Designing a minibinder against a SocA-like Panacea domain protein

The target is a bacterial antitoxin SocA-like Panacea domain-containing protein, or possibly one domain of it. Its binding site spans helices and loops, with acidic side chains beside exposed nonpolar ones.

Target sequence: MADIKAARIRIAKVFGTEEAPEVNRKSLLIYRAYLLQRLDQTAVITGREDFLWEEFYVFGPGEKDKYEKLKKKRASYTDEFELIDILGKIVEERDLIARVKRLSDGKTFDIGLSWLTAKEKKTGTYQLFDDFATWVVNW

Starting binder, 88 residues: QESPEEKFIKRFLEERRDMFEEFFKNDGNKRKIKKFIKKLLKKIFRRLGIKNIKDMDKVKEIFFELLAELFPDYGYYIEEIAELIEEE

The two are predicted to dock like this:
């Protein structure tokens, strides 16, 4: 709760307003521009938590052998990535789409930005990822 | 009006609709779906920044209400799972 108070202040500054707007297409495009100017794109990025498709295997009934095979073709929350781009195309008016490159094999994936975090927690880039994910959920 | 928590939980459940339908069709998976739901609730609590018992109980109530709305044919089954989770 204390974290969301501080996040509320930082998020409002993204828009230059006293209070942040609700999440919609217009506000997402403003946030995208803000992030592209400030994110350290050399930062190592990983999943904030298991991605949606992984839930079936991580704590659902999915078979572990199949999970390990699928992880080779699909992005896993345990993978490490670098940010290539934040796409201008917004689907669903709910999240931004990050285009990322997996460091282990060079494969490219499009992943919801709110599902990602910077691996190094004591950085401005980590704070930017965390604040965006907080805004998407709570506004 | 619909709270931010209700909007989030509704969307959260809709993203997982097919998986719940598979679980509900297989009556022998009651223990597995209980475990799965407990882990989903933990994700929801973390995403919403909820730590106290009262707010957790409110979120659980919303979760099961919305799940039952999504799957009306499985209302009694969902209620049984909710009771099992309330046991700790």
């Amino acid at each position: 709760m204390a974290d969301i108070k501080a996040a509320r202040i930082r998020i409002a500054k993204v828009f230059g307003t006293e209070e942040a707007p609700e999440v919609n297409r217009k506000s997402l495009l403003i946030y995208r521009a803000y992030l592209l100017q400030r994110l350290d794109q050399t930062a190592v990025i990983t999943g904030r938590e298991d991605f949606l498709w992984e839930e079936f295997y991580v704590f659902g009934p999915g078979e572990k052998d199949k999970y390990e095979k699928l992880k080779k073709k699909r992005a896993s929350y345990t993978d490490e990535f670098e940010l290539i781009d934040i796409l201008g195309k917004i689907v669903e008016e709910r999240d931004l789409i990050a285009r990322v490159k997996r460091l282990s094999d060079g494969k490219t994936f499009d992943i919801g930005l709110s599902w990602l975090t910077a691996k190094e927690k004591k950085t401005g880039t980590y704070q930017l990822f965390d604040d965006f994910a907080t805004w998407v959920v709570n506004w | 009006q619909e709270s931010p928590e209700e909007k989030f939980i509704k969307r959260f459940l809709e993203e997982r609709r097919d998986m719940f339908e598979e679980f509900f069709k297989n009556d022998g998976n009651k223990r597995k779906i209980k475990k799965f739901i407990k882990k989903l609730l933990k994700k929801i609590f973390r995403r919403l920044g909820i730590k106290n018992i009262k707010d957790m109980d409110k979120v659980k109530e919303i979760f099961f209400e919305l799940l039952a709305e999504l799957f009306p044919d499985y209302g009694y089954y969902i209620e049984e799972i909710a009771e099992l989770i309330e046991e700790e």

The binder's first helix lies against target L52, F56, P61, R94 and V137. Its second helix covers target F59 and G60 and reaches the acidic E49, D50 and E55. All structures and binding outcomes here come from computation, not measurement. Each design edits the parent sequence, meaning the best so far, and its edits carry forward only if it becomes the new parent.

1. The L40V form of the binder is predicted to grip the target about as tightly as the starting sequence. In helix 2, binder L40 rests against target F59, which the shorter valine only grazes. Close packing from this position seems dispensable, but the parent is retained.

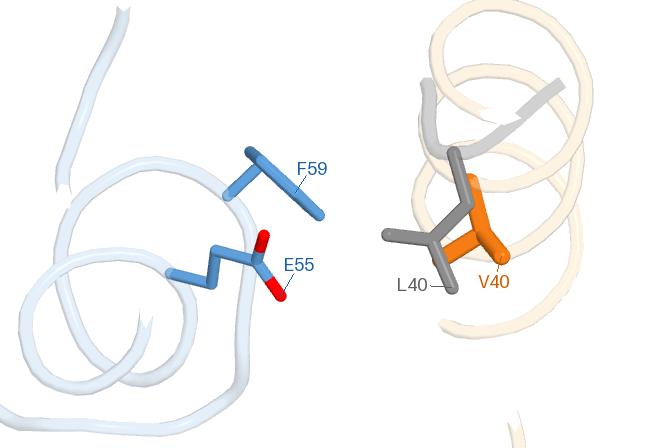
L40V near target E55 and F59, with the old side chain gray, the new one orange and target residues blue. Only one of the repeated predictions is pictured each time, with dashes for its possible hydrogen bonds; the description keeps to bonds found in a majority of the models.

2. Of the parent sequence and the P4K+L48M variant, the better predicted binder is the variant. In helix 1, lysine settles against target N138, which proline hardly reached, while methionine in helix 2 keeps leucine's contact with target V137. Either flexible side chain may fit this patch better, and their effects cannot be separated. This design becomes the parent.

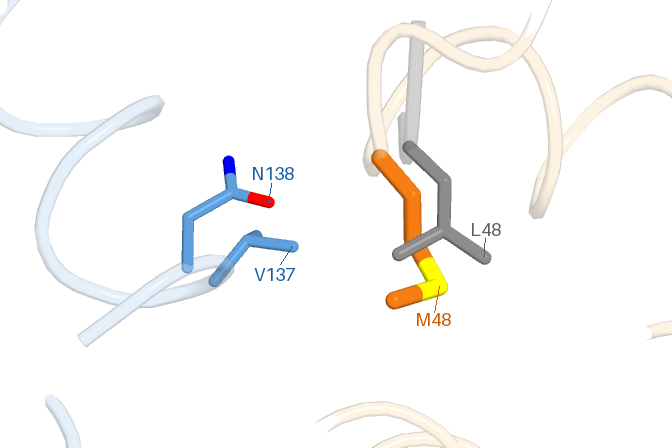
L48M beside target V137 and N138.

3. F8W+K43R in the binder is expected to lower affinity for the target. Either aromatic ring at position 8, in helix 1, meets target V137. Arginine at 43, in helix 2, forms salt bridges with target E49, D50 and E55 but lacks lysine's hydrogen bond to the D50 backbone. That loss may matter, although the bulkier tryptophan could also be responsible.

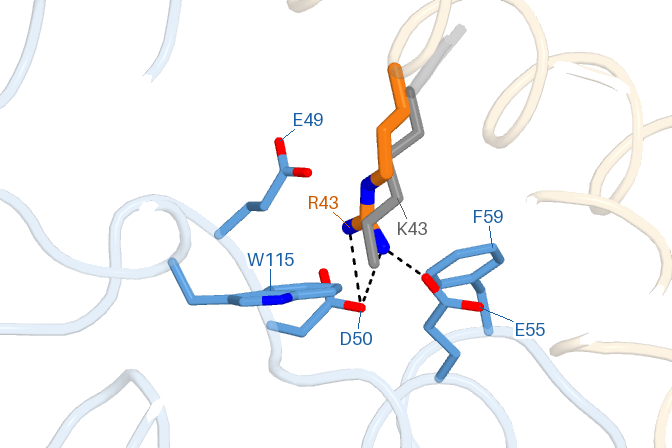
K43R among target E49, D50, E55, F59 and W115.

4. Carrying K39L, the modelled complex appears about as stable as the parent's. Leucine in helix 2 lies against target F59, as lysine did, while binder L40 loses that contact and binder R47 gains one with target W115. A more hydrophobic side chain here brings no evident net benefit.

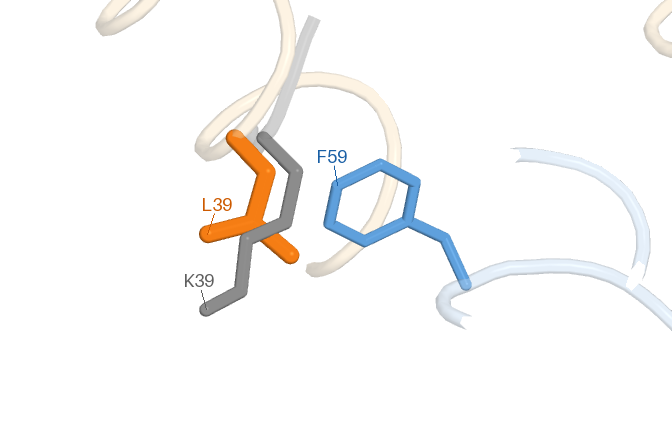
K39L beside target F59.

5. The R11H form is predicted to hold the target about as tightly as the parent. Binder R11, in helix 1, leans on target R94, placing two positive charges close together. Histidine keeps the contact without that pairing, so the repulsion probably costs little.

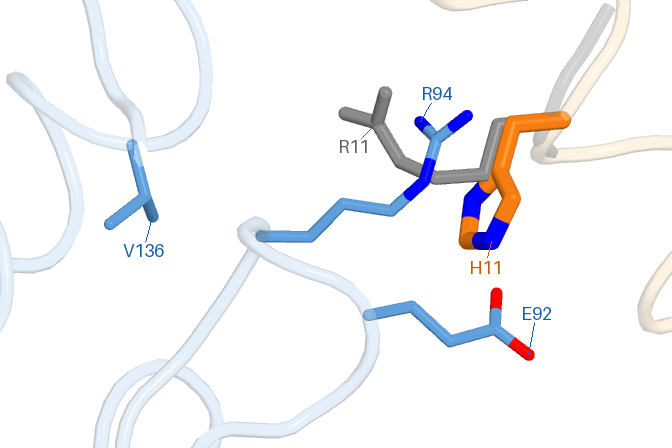
R11H near target E92, R94 and V136.

6. Between the parent sequence and E15K+G28Y, the prediction favors the variant. Lysine at 15, in helix 1, largely withdraws from target L52, while tyrosine gives loop position 28 a new contact with target P61. Binder F36 also gains contacts with target E55 and G60, though binder M48 leaves target V137. Aromatic rings pack well against proline, a plausible source of the gain, but neither edit is tested alone. This design becomes the parent.

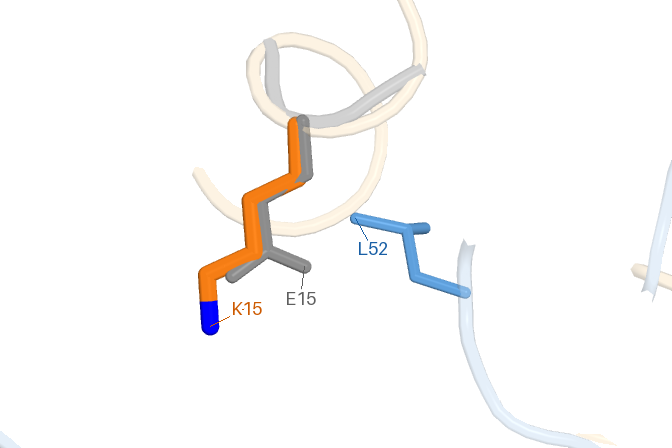
E15K beside target L52.

7. R11L+K43R is expected to reduce affinity. Leucine at 11 keeps the contact with target R94 and removes the like charge. Arginine at 43 again pairs with the acidic cluster but gives up the hydrogen bond to the backbone of target D50. Two setbacks sharing K43R cast suspicion on it, though each includes another edit.

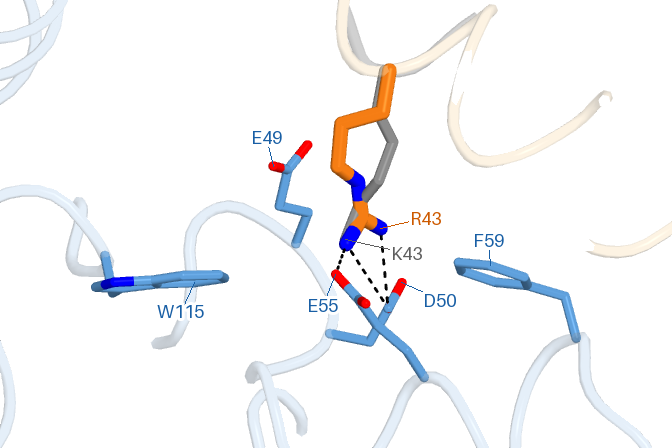
K43R with target E49, D50, E55, F59 and W115.

8. With K39Y+R47Y, the computed complex appears less stable than the parent's. Binder Y39 still touches target F59 and adds a hydrogen bond to target D50. At 47, also in helix 2, tyrosine trades a salt bridge with target E49 for a hydrogen bond and loses the packing against target W115 and V137. Neutral hydrogen bonds may be poor compensation for arginine's charge and reach.

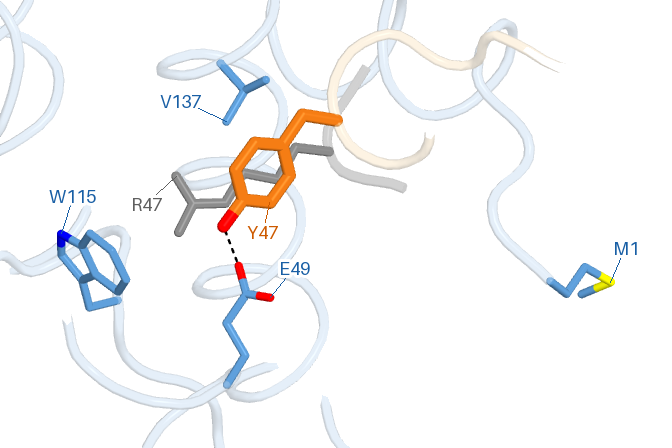
R47Y near target M1, E49, W115 and V137.

9. The E80K form is predicted to grip the target less tightly. Position 80, in helix 4, has no lasting contact with the target as either residue. Binder K43 loses its salt bridge to target E49, and binder R47 its contact with target W115, but the contacts do not explain how the edit acts from a distance.

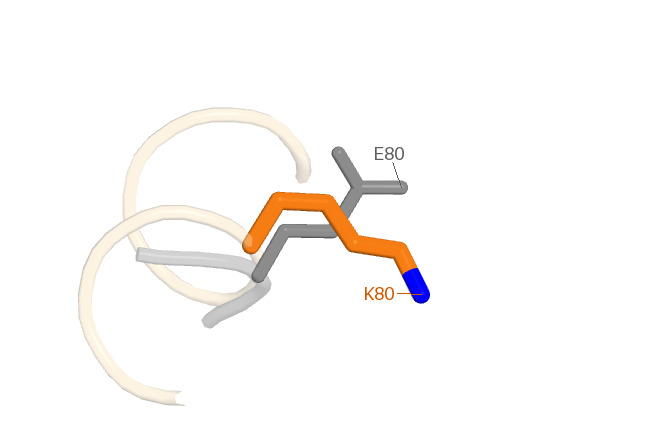
E80K, with no target residue near enough to draw.

10. Of the parent sequence and K15R+F36L, the better predicted binder is the parent. Arginine at 15 gains a salt bridge to target E92. In helix 2, binder F36 spans target E55, F59 and G60, whereas leucine reaches only F59. Losing the broad ring plausibly outweighs the new charge pair.

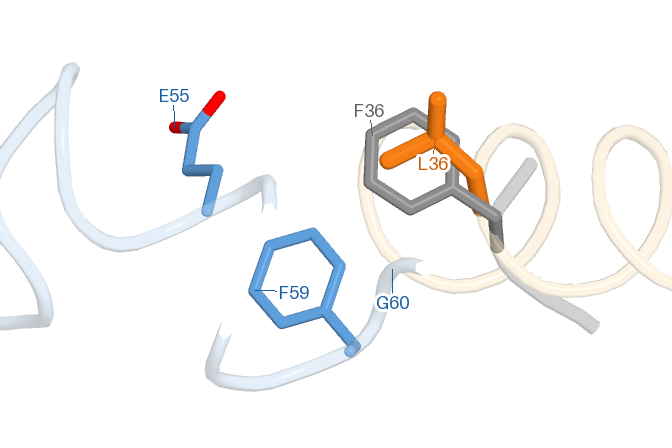
F36L against target E55, F59 and G60.

11. K4E+E22Q is expected to weaken binding. Both helix 1 positions disengage, 4 from target N138 and 22 from target F56. Glutamate is shorter than lysine and opposite in charge, which may make it a poorer fit at 4, but either loss could contribute.

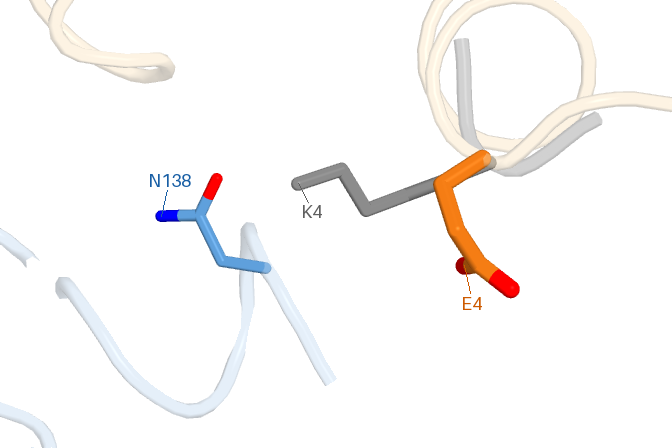
K4E near target N138.

12. Carrying K43Y, the modelled complex appears far less stable than the parent's. Tyrosine still lies against target E49, but the salt bridges to target E49, D50 and E55 vanish, along with the D50 backbone hydrogen bond. Binder R47 also loses its bridge to target E49. This single edit suggests that the acidic cluster needs a positive partner, a role a neutral ring cannot fill.

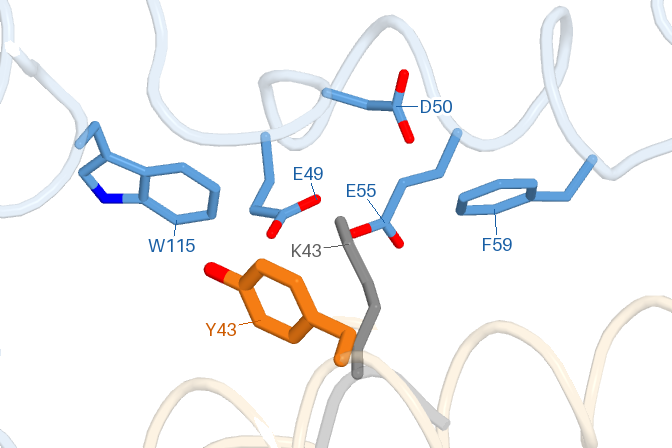
K43Y among target E49, D50, E55, F59 and W115.

13. The Y28S+L40Y form is predicted to bind about as tightly as the parent. Serine at 28 gives up target P61, while tyrosine at 40 keeps target F59 and adds a hydrogen bond to target E55. The loss and gain may cancel, or both may be small.

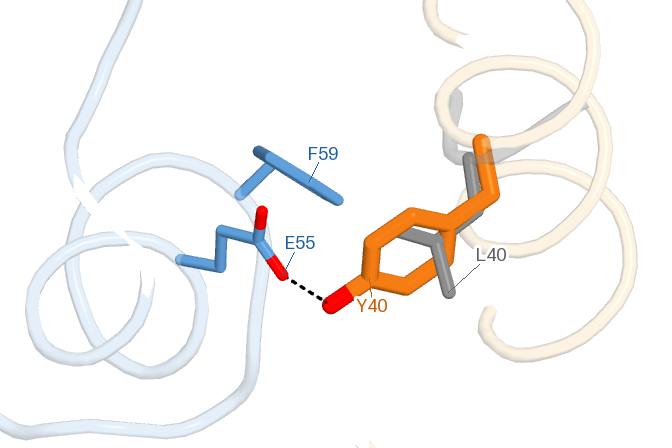
L40Y beside target E55 and F59.

14. Between the parent sequence and K39G, the better predicted binder is the variant. Glycine scarcely meets target F59, but binder K35, a helical turn away, now rests on that ring. Binder K43 adds packing against target E55 while losing its bridge to target E49. Glycine usually destabilizes helices, but here the missing side chain may let helix 2 seat better around target F59. This design becomes the parent.

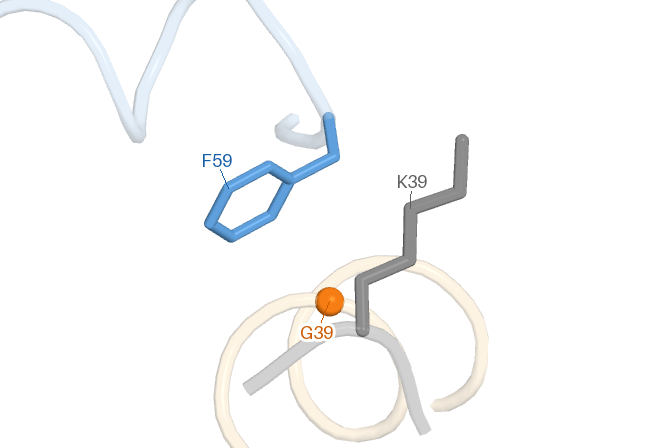
K39G beside target F59.

15. E22V+V59A in the binder is expected to leave affinity essentially intact. Neither binder position, 22 in helix 1 or 59 in helix 3, holds a steady contact with the target before or after. Binder K35 slips off target F59 and binder F36 off target G60, apparently at little cost.

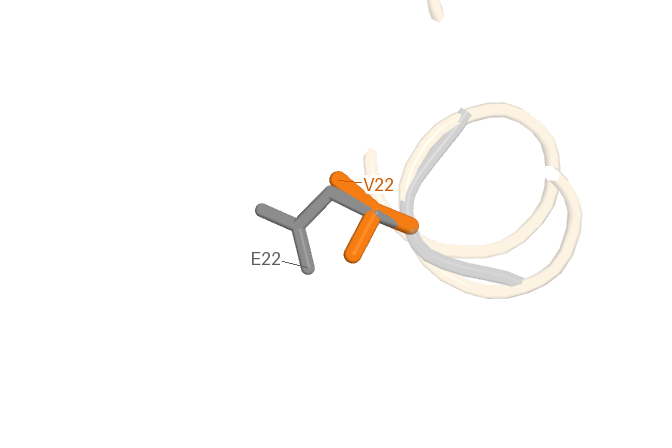
E22V, with no target residue close enough to show.

16. With F23V+G39S, the computed complex appears about as stable as the parent's. Valine in helix 1 preserves phenylalanine's contacts with target F56 and P61. Serine at 39 touches target F59 as binder K35 leaves it, and binder I33 gains target P61. At least in combination, small side chains seem adequate at both positions.

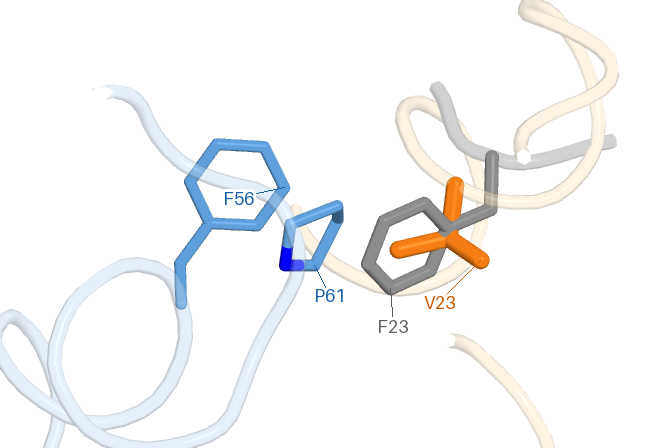
F23V beside target F56 and P61.

The best overall is design 14, carrying P4K+E15K+G28Y+K39G+L48M. It is predicted to bind far better than the starting sequence, and its interface is modelled with confidence.

Final sequence: QESKEEKFIKRFLEKRRDMFEEFFKNDYNKRKIKKFIKGLLKKIFRRMGIKNIKDMDKVKEIFFELLAELFPDYGYYIEEIAELIEEE

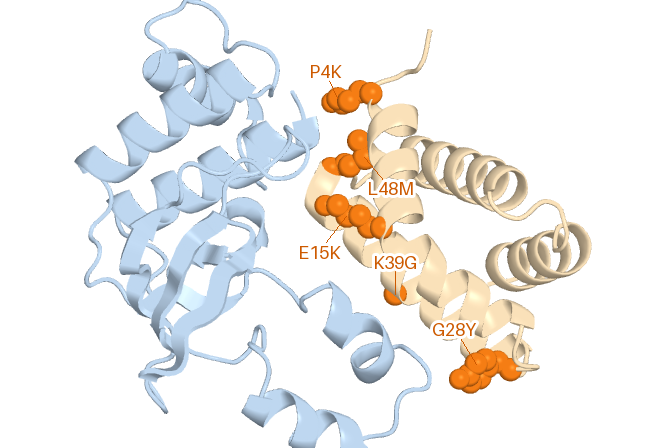
The final complex, with the target pale blue, the binder pale orange and side chains that differ from the start as orange spheres.

The predictions favor positive side chains on helix 2 facing target E49, D50 and E55. Lysine at binder position 43 has the strongest support, combining salt bridges with a backbone hydrogen bond. Binder R46 and R47 pair with target E49, and R16, from binder helix 1, with target E55, although 16 and 46 are untested.

Around these charges, the favored binder packs F36 over target F59 and G60, Y28 against target P61, F8 against target V137 and K4 against target N138, with support from paired edits only. Position 39 does best when small, while 11, 23 and 40 appear tolerant. The predictions argue most strongly against tyrosine at 43, also against lysine at 80, and more tentatively against arginine at 43, tyrosine at 47, leucine at 36 and glutamate at 4.